# Designing a minibinder against the HPr-like protein Crh

Target, the HPr-like protein Crh from Priestia (possibly a single domain of it): MLIKRIMVQLPGGLQARHTALFVHKAFSFKSNILLAKDGKSANAKYIMKVMELAVKEGDEITLLTGGIDEHAAVRTLEEFLLTKHR

Starting binder, a minibinder of 93 residues: QIPIEKVGGAKFELELEEREVGGDLIVDVSVRNLDPDRPSLTMIAYDFEGEDKEVVRFVRVAPGEEVTVRFTIPASEKRDGHVIAFSDEPPSQ

Computed backbone of the complex, before any changes:
């Protein structure tokens, strides 16, 4: 299991379009993936729960990945969240 | 015509119809689940151009069925925008 704290740099945070893209990328991994903010958490493969976190640009979030491809999952999803250009 | 962006999986169809009623913009987005066996949870969002504002709806669509989601944009609001749709479900295994 990997745990990574990330300051979200994605412009507009995880609004609808970015959340859809994030969840779609998460689907490509076999690992379990949890996204946490301010004591709340969501399975990253469930778009409704991720939207409910209301992740904004500049928020600190925690990614937790557990499974056979956990390293690739954390790398890909962190890279997406750290993208500054839209 | 309002653009639609489809994100992710391929097992749904989208149609958009727009019209004005009393100065308001009515946007109907129809979602058809093309999967014969699996229900879907579909996110449909109207994203206002040039604003940090969106209206988000979730609908569950039974196999082979169609659901229409309506957005009503009042005449007093900025009407330019686009629709984003995402329809996917985690695999059971």
């Amino acid at each position: 299991m990997l745990i990574k704290r990330i300051m979200v740099q994605l412009p507009g945070g995880l609004q609808a379009r970015h959340t859809a893209l994030f969840v779609h990328k998460a689907f490509s991994f076999k690992s379990n993936i949890l996204l946490a903010k301010d004591g709340k958490s969501a399975n990253a493969k469930y778009i409704m729960k991720v939207m409910e976190l209301a992740v904004k640009e500049g928020d600190e979030i925690t990614l937790l990945t557990g499974g056979i491809d956990e390293h690739a999952a954390v790398r890909t999803l962190e890279e997406f969240l750290l993208t500054k250009h839209r | 015509q309002i653009p639609i962006e489809k994100v992710g999986g391929a097992k749904f169809e989208l149609e958009l119809e727009e019209r004005e009623v009393g100065g308001d913009l009515i946007v109907d987005v129809s979602v058809r689940n093309l999967d014969p066996d699996r229900p879907s949870l579909t996110m449909i969002a109207y994203d206002f151009e040039g604003e940090d504002k969106e209206v988000v709806r979730f609908v569950r669509v039974a196999p082979g069925e169609e659901v229409t989601v309506r957005f009503t944009i009042p005449a007093s609001e900025k009407r330019d925008g686009h629709v984003i749709a995402f329809s996917d479900e985690p695999p059971s295994q």

The site on Crh was largely helical. Target residues A16, A20, L21, V23, F27, I47, M48 and M51 offered nonpolar surface, accompanied by Q15, R17, H24, K45 and Y46. The binder met this surface with side chains from strands 1, 4, 5 and 7.

All structures and binding outcomes described here were predicted, not measured. Each variant was made from, and compared with, the best design so far, called the reference.

## Acidic residues on the binder's strands

Carrying D47L, the predicted complex appeared far less stable than the reference. Binder D47, on strand 4, had made no steady contact with the target, yet with leucine there the binder could not be placed reliably. The contacts did not explain this loss.

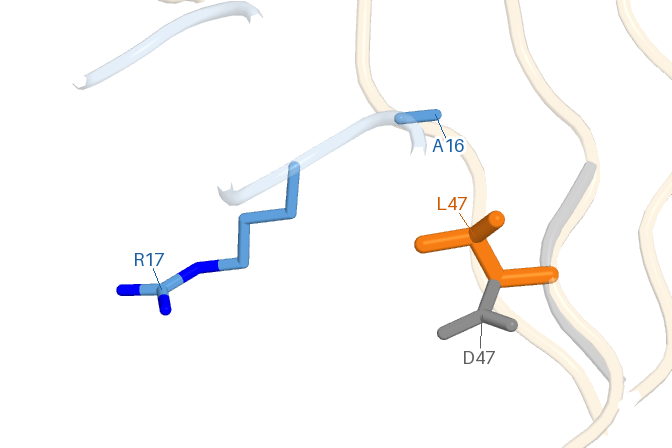
D47L laid onto the earlier pose near target A16 and R17, with the old side chain gray, the new one orange and target residues blue. Dashes in these pictures mark polar contacts in a single prediction; some don't hold up in repeat predictions, and the text doesn't count them.

Per the model, binding after E54I moved sharply downward. Binder E54, on strand 5, had lain against target Q15 and A16 and formed a hydrogen bond to the A16 backbone. Isoleucine has no side-chain group that can make this bond, which may be why no convincing complex emerged.

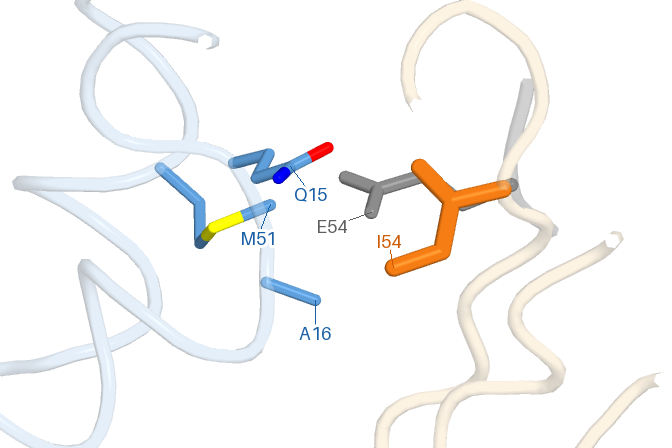
E54I laid onto the earlier pose, with target Q15, A16 and M51.

D88F, placed in the reference, seemed highly unfavorable to predicted binding. Binder D88, on strand 7, had rested against target F27. Pairing two aromatic rings can pay off, but here the binder's position became uncertain, perhaps because the site suited a smaller or more polar group.

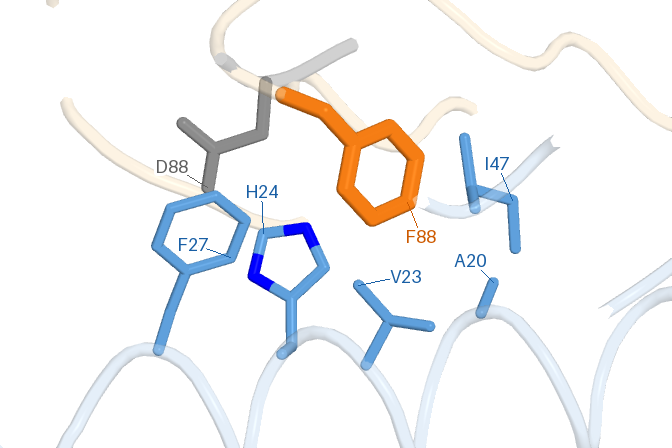
D88F with target A20, V23, H24, F27 and I47.

## Around target M48 and Q15

The L41R substitution reduced predicted affinity for the target. Binder L41, on strand 4, had packed against target M48, whereas arginine only grazed target Y46. The likely cost was trading a nonpolar contact with methionine for a charged side chain that found no partner.

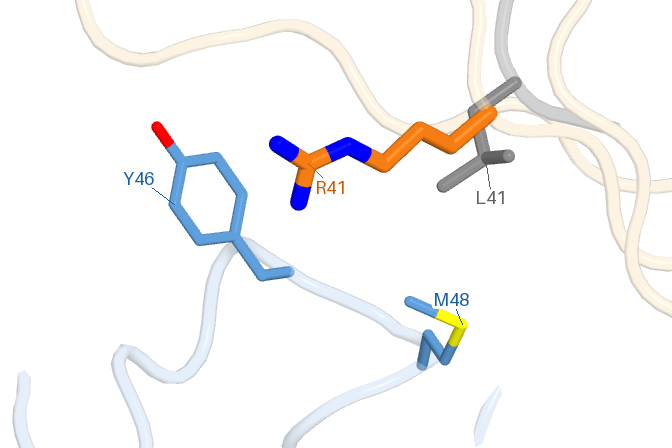
L41R with target Y46 and M48.

As for the E54A variant, it was expected to bind far worse. Alanine removed most of the side chain that had met target Q15 and A16, including the hydrogen-bonding carboxylate, and the docking became unreliable. Since a small residue also fared badly, isoleucine's branched shape was probably not the whole problem earlier.

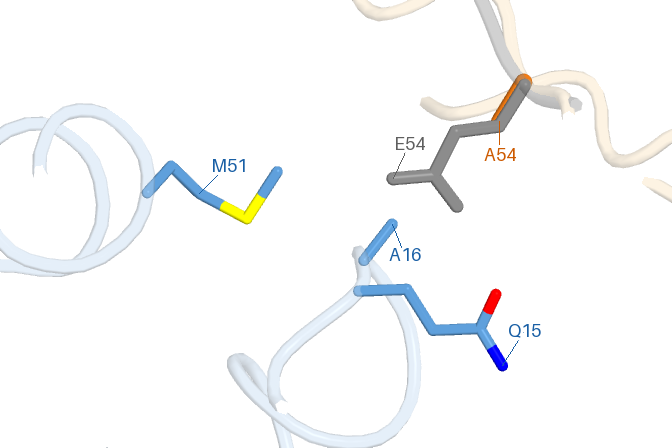
E54A overlaid on the earlier pose, with target Q15, A16 and M51.

With D52H, the modelled complex appeared about as stable as the reference. Binder D52, in a loop, had only brushed target Q15, and histidine made no lasting contact. That marginal touch apparently contributed little, and the substitution was not kept.

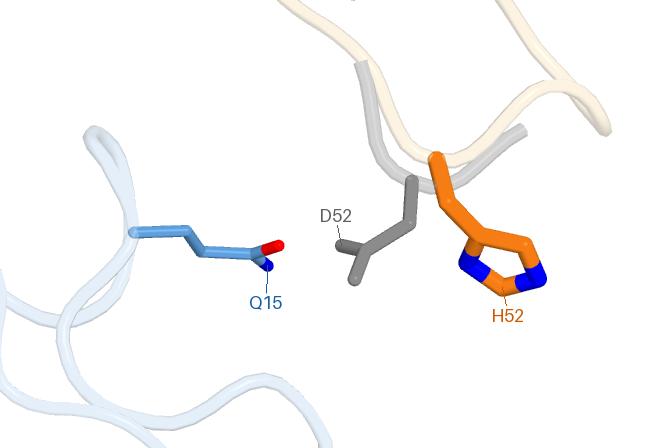
D52H beside target Q15.

Computed binding after F58I fell far below that of the reference. Binder F58, on strand 5, had covered target I47, M48 and M51, and the isoleucine variant found no well-defined placement. Both residues are hydrophobic, so the reach or flat shape of the ring probably mattered.

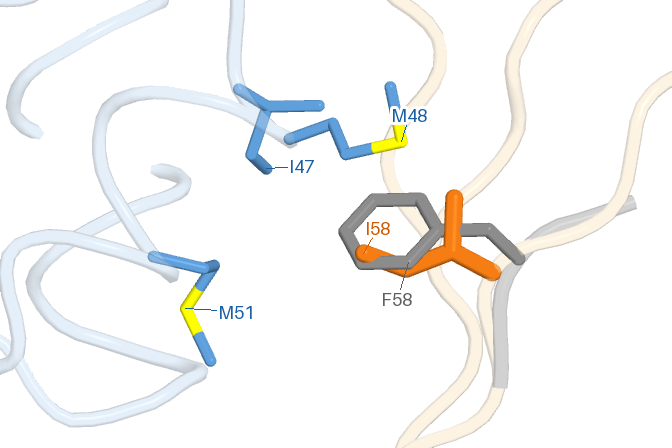
F58I with target I47, M48 and M51.

In the prediction, E54M seemed strongly unfavorable to binding. Methionine roughly matches glutamate in length but cannot reproduce its strong hydrogen bond to the target A16 backbone, and the complex was again poorly defined. Branched, small and long nonpolar replacements had all lost heavily, pointing to the carboxylate as the useful feature.

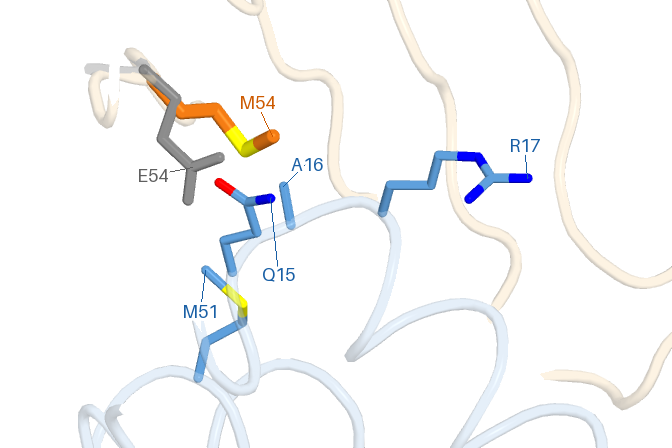
E54M overlaid on the earlier pose, with target Q15, A16, R17 and M51.

## Along the target helix from A16 to L21

The V7A substitution greatly reduced modelled affinity. Binder V7, on strand 1, had sat against target A20 and L21, and with alanine the binder had no dependable position. A lone methyl group was presumably too short to fill that space.

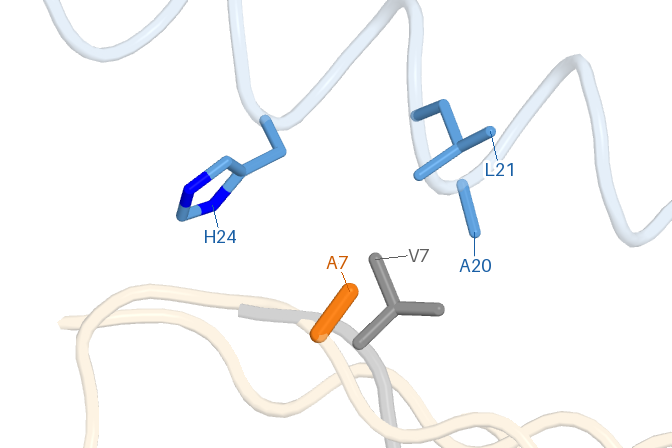
V7A with target A20, L21 and H24.

The variant combining M43L and P90E was predicted to bind far worse. Binder M43, on strand 4, had contacted target A16 and I47, while P90, in a binder loop, had just skimmed target F27. No trustworthy arrangement remained, and the loss could not be assigned to either substitution alone.

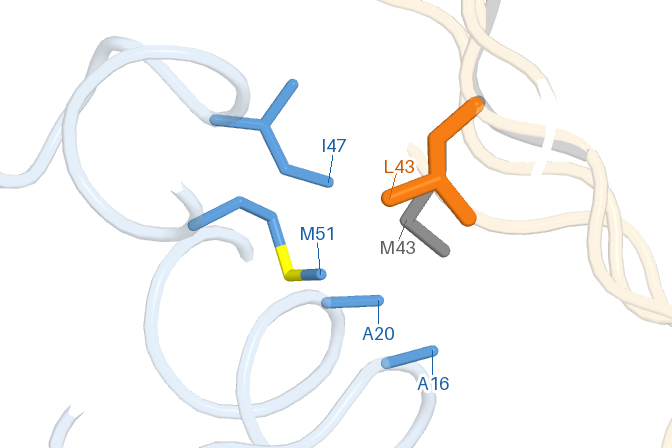
M43L with target A16, A20, I47 and M51.

Carrying E5M, the computed complex appeared much less stable than the reference. Binder E5, on strand 1, had both packed against target R17 and formed a salt bridge with it. The methionine variant could not be docked with confidence, suggesting that side-chain length did not make up for the missing negative charge.

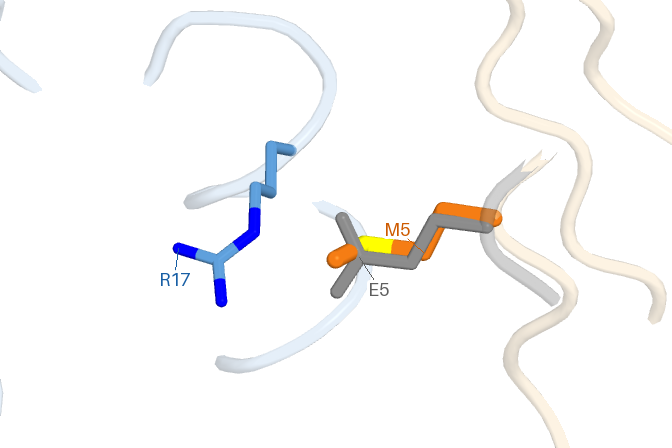
E5M laid onto the earlier pose beside target R17.

According to the model, binding after M43V dropped steeply. The binder's placement became doubtful once methionine no longer spanned target A16 and I47. Valine is short and branched, so a long, flexible chain may have been needed. That reading also fitted the paired variant containing M43L.

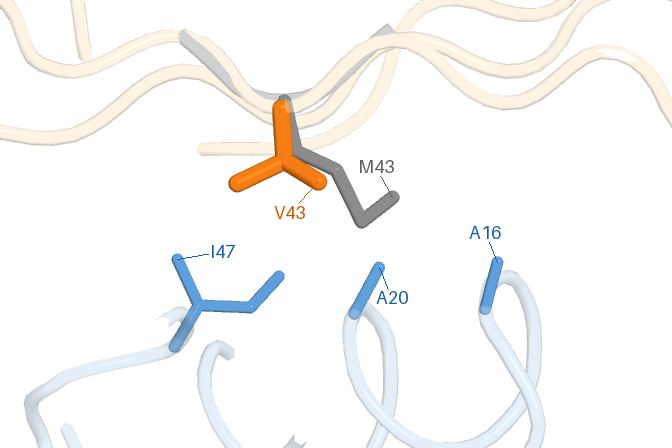
M43V laid onto the earlier pose, with target A16, A20 and I47.

E5Q and D88L together seemed very unfavorable to predicted binding. Glutamine lacked the charge for the salt bridge to target R17, leucine replaced a polar group beside target F27, and no clear binding mode emerged. Either could have been responsible, since other single substitutions at both positions had been costly.

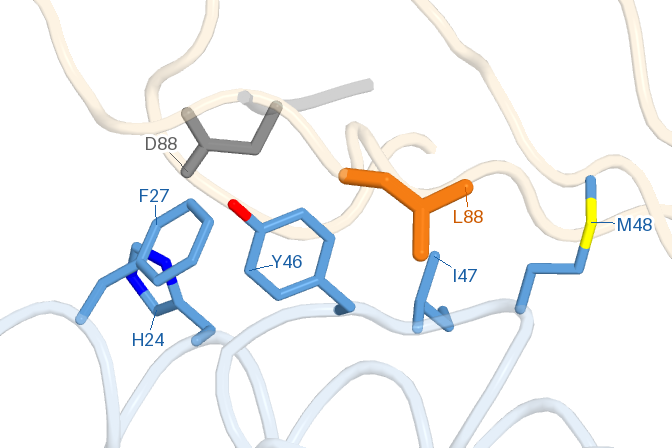
D88L overlaid on the earlier pose, with target H24, F27, Y46, I47 and M48.

## The binder's aromatic side chains

The F12Y substitution enhanced predicted affinity, and this variant became the reference. Binder position 12, on strand 2, had no steady target contact as either phenylalanine or tyrosine. Elsewhere, binder V7 gained packing against target H24. The added hydroxyl may have subtly adjusted the binder's strands, but the contacts offered no direct explanation.

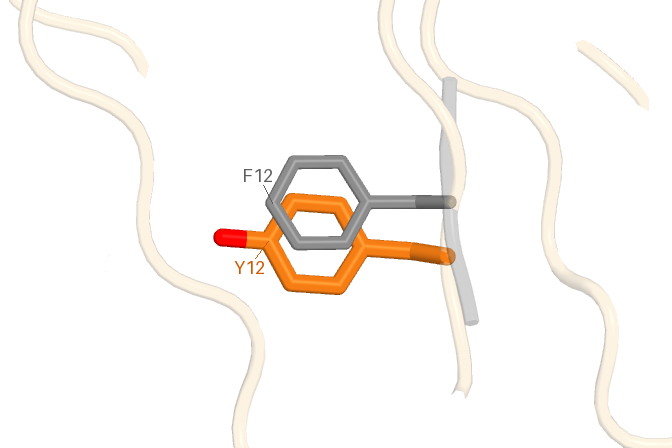
F12Y, with no target residue close enough to be drawn.

As for the F58L variant, it was expected to bind far worse than the new reference. The ring that had lain across target I47, M48 and M51 was gone, and the binder's location became uncertain. Leucine and isoleucine branch differently, so their shared result strengthened the inference that this position favored a broad aromatic side chain.

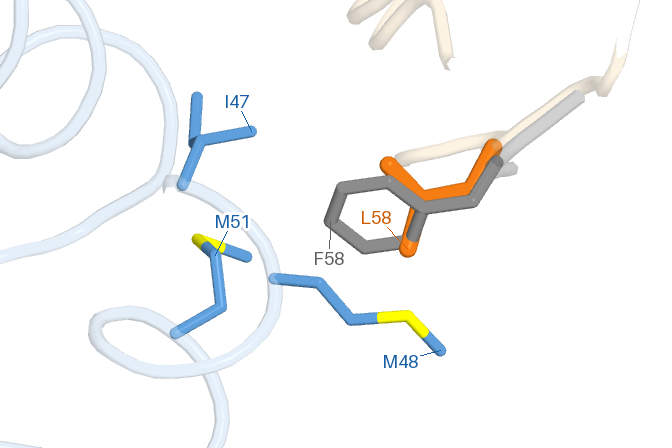
F58L with target I47, M48 and M51.

With F86Q, the modelled complex appeared far less stable. Binder F86, on strand 7, had nestled among target A20, V23, H24, F27 and I47, and the glutamine variant had no reliable fit. A flexible polar amide was probably a poor replacement for a ring in these mostly nonpolar surroundings.

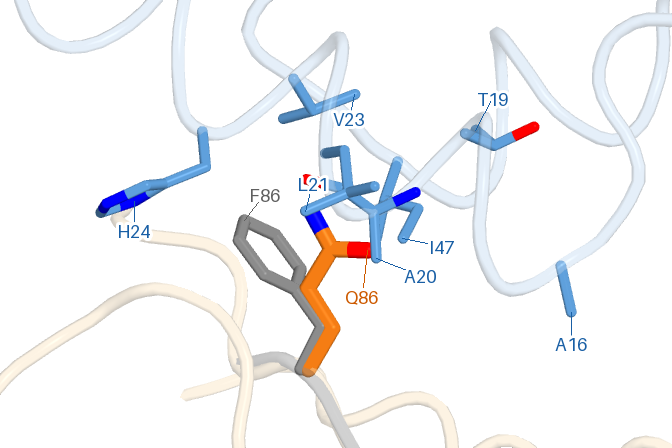
F86Q laid onto the earlier pose, with target A16, T19, A20, L21, V23, H24 and I47.

## The target backbone from K45 to I47

Per the model, binding after D88Q moved upward, and the substitution joined F12Y in the reference. In the F12Y design, binder D88 had formed a hydrogen bond to the target I47 backbone. Glutamine bonded to the backbone of both K45 and I47 and packed against target F27, Y46 and I47, although binder F58 lost contact with target M51.

Glutamine is longer than aspartate, and its amide can donate as well as accept hydrogen bonds. A need for polar contact with this backbone would account for both the gain and the earlier losses in variants with phenylalanine or leucine here.

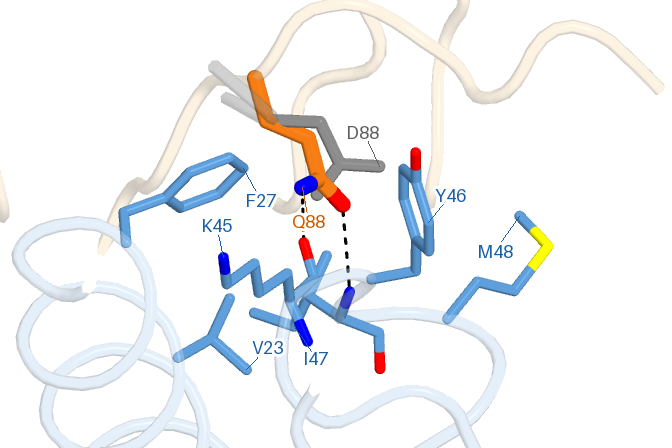
D88Q with target V23, F27, K45, Y46, I47 and M48.

## Binder strand 1 and the adjoining loop

V7Y, placed in the reference, seemed unfavorable to computed binding, and the variant was set aside. Valine had contacted target A20, L21 and H24, whereas tyrosine kept only A20 and L21. Binder Q88 also lost its packing against target I47. The larger ring may have been hard to seat with the neighboring backbone as it stood.

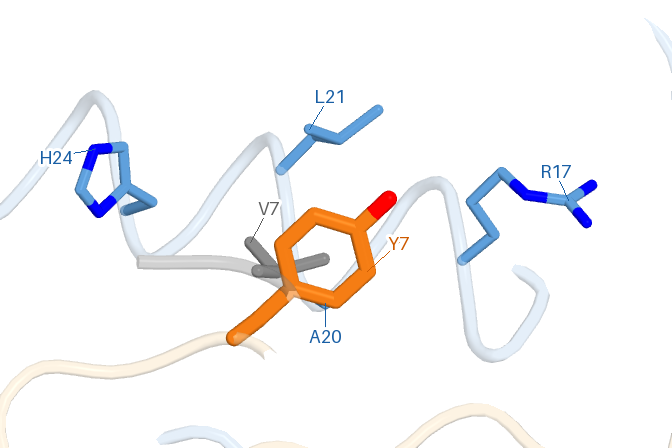
V7Y with target R17, A20, L21 and H24.

The V7Y and G9P substitutions together enhanced predicted affinity, and both were kept. This time tyrosine retained valine's contacts with target A20, L21 and H24. In the binder loop, G9 had made no steady contact, but proline lay against target F27, and the G8 backbone gained a hydrogen bond to target H24. Binder M43 also reached target M51, while binder Q88 gave up packing against target F27 and I47.

Because V7Y alone had lost ground against the same reference, G9P made the difference in the tyrosine background. Proline restricts the backbone and may have shaped the loop to accommodate the ring. G9P was not tried alone, so whether tyrosine added anything remained unknown.

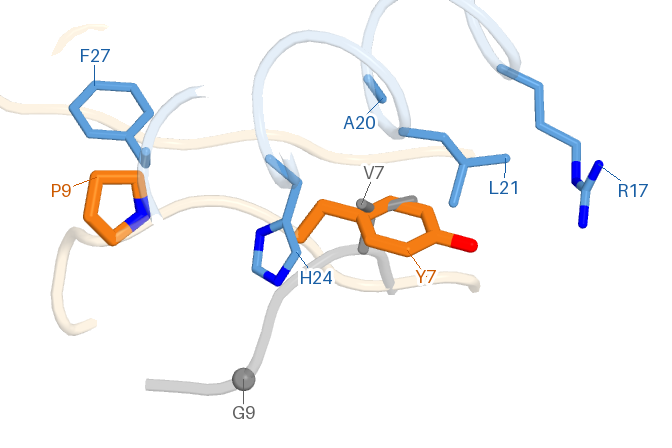
V7Y and G9P with target R17, A20, L21, H24 and F27.

## The whole interface

The best design overall carried V7Y, G9P, F12Y and D88Q. It was predicted to bind far better than the starting binder, and its interface was modelled with confidence.

Final sequence: QIPIEKYGPAKYELELEEREVGGDLIVDVSVRNLDPDRPSLTMIAYDFEGEDKEVVRFVRVAPGEEVTVRFTIPASEKRDGHVIAFSQEPPSQ

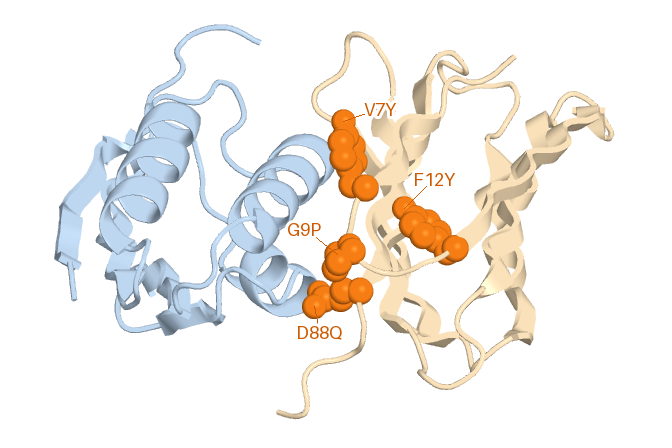
The whole final complex, with the target pale blue, the binder pale orange and the side chains that differ from the start as orange spheres.

Against Crh, the predictions favored a nonpolar center with closely matched shapes. On the binder, this meant an aromatic F86 among target A20, V23, H24, F27 and I47, an aromatic F58 over target M48 and M51, a long, flexible M43 reaching target A16, I47 and M51, and a hydrophobic L41 by target Y46 and M48. Binder V56 and I84 touched target M51 and R17, respectively, and binder P91 touched target Y46, but none was varied.

Around that center, the predictions favored specific polar partners on the binder: E5 for the charge of target R17, E54 for the target A16 backbone, and Q88 for the backbone of target K45 and I47. Binder position 7 did best with valine, or with tyrosine when P9 accompanied it. Away from direct contact, binder Y12 and D47 were preferred over the alternatives tried, for reasons that remained unclear.

The predictions argued against nonpolar replacements at binder positions 5, 47, 54 and 88, against arginine at 41 or glutamine at 86, and against shortening the side chains at 7, 43 and 58, even when the replacement was still hydrophobic.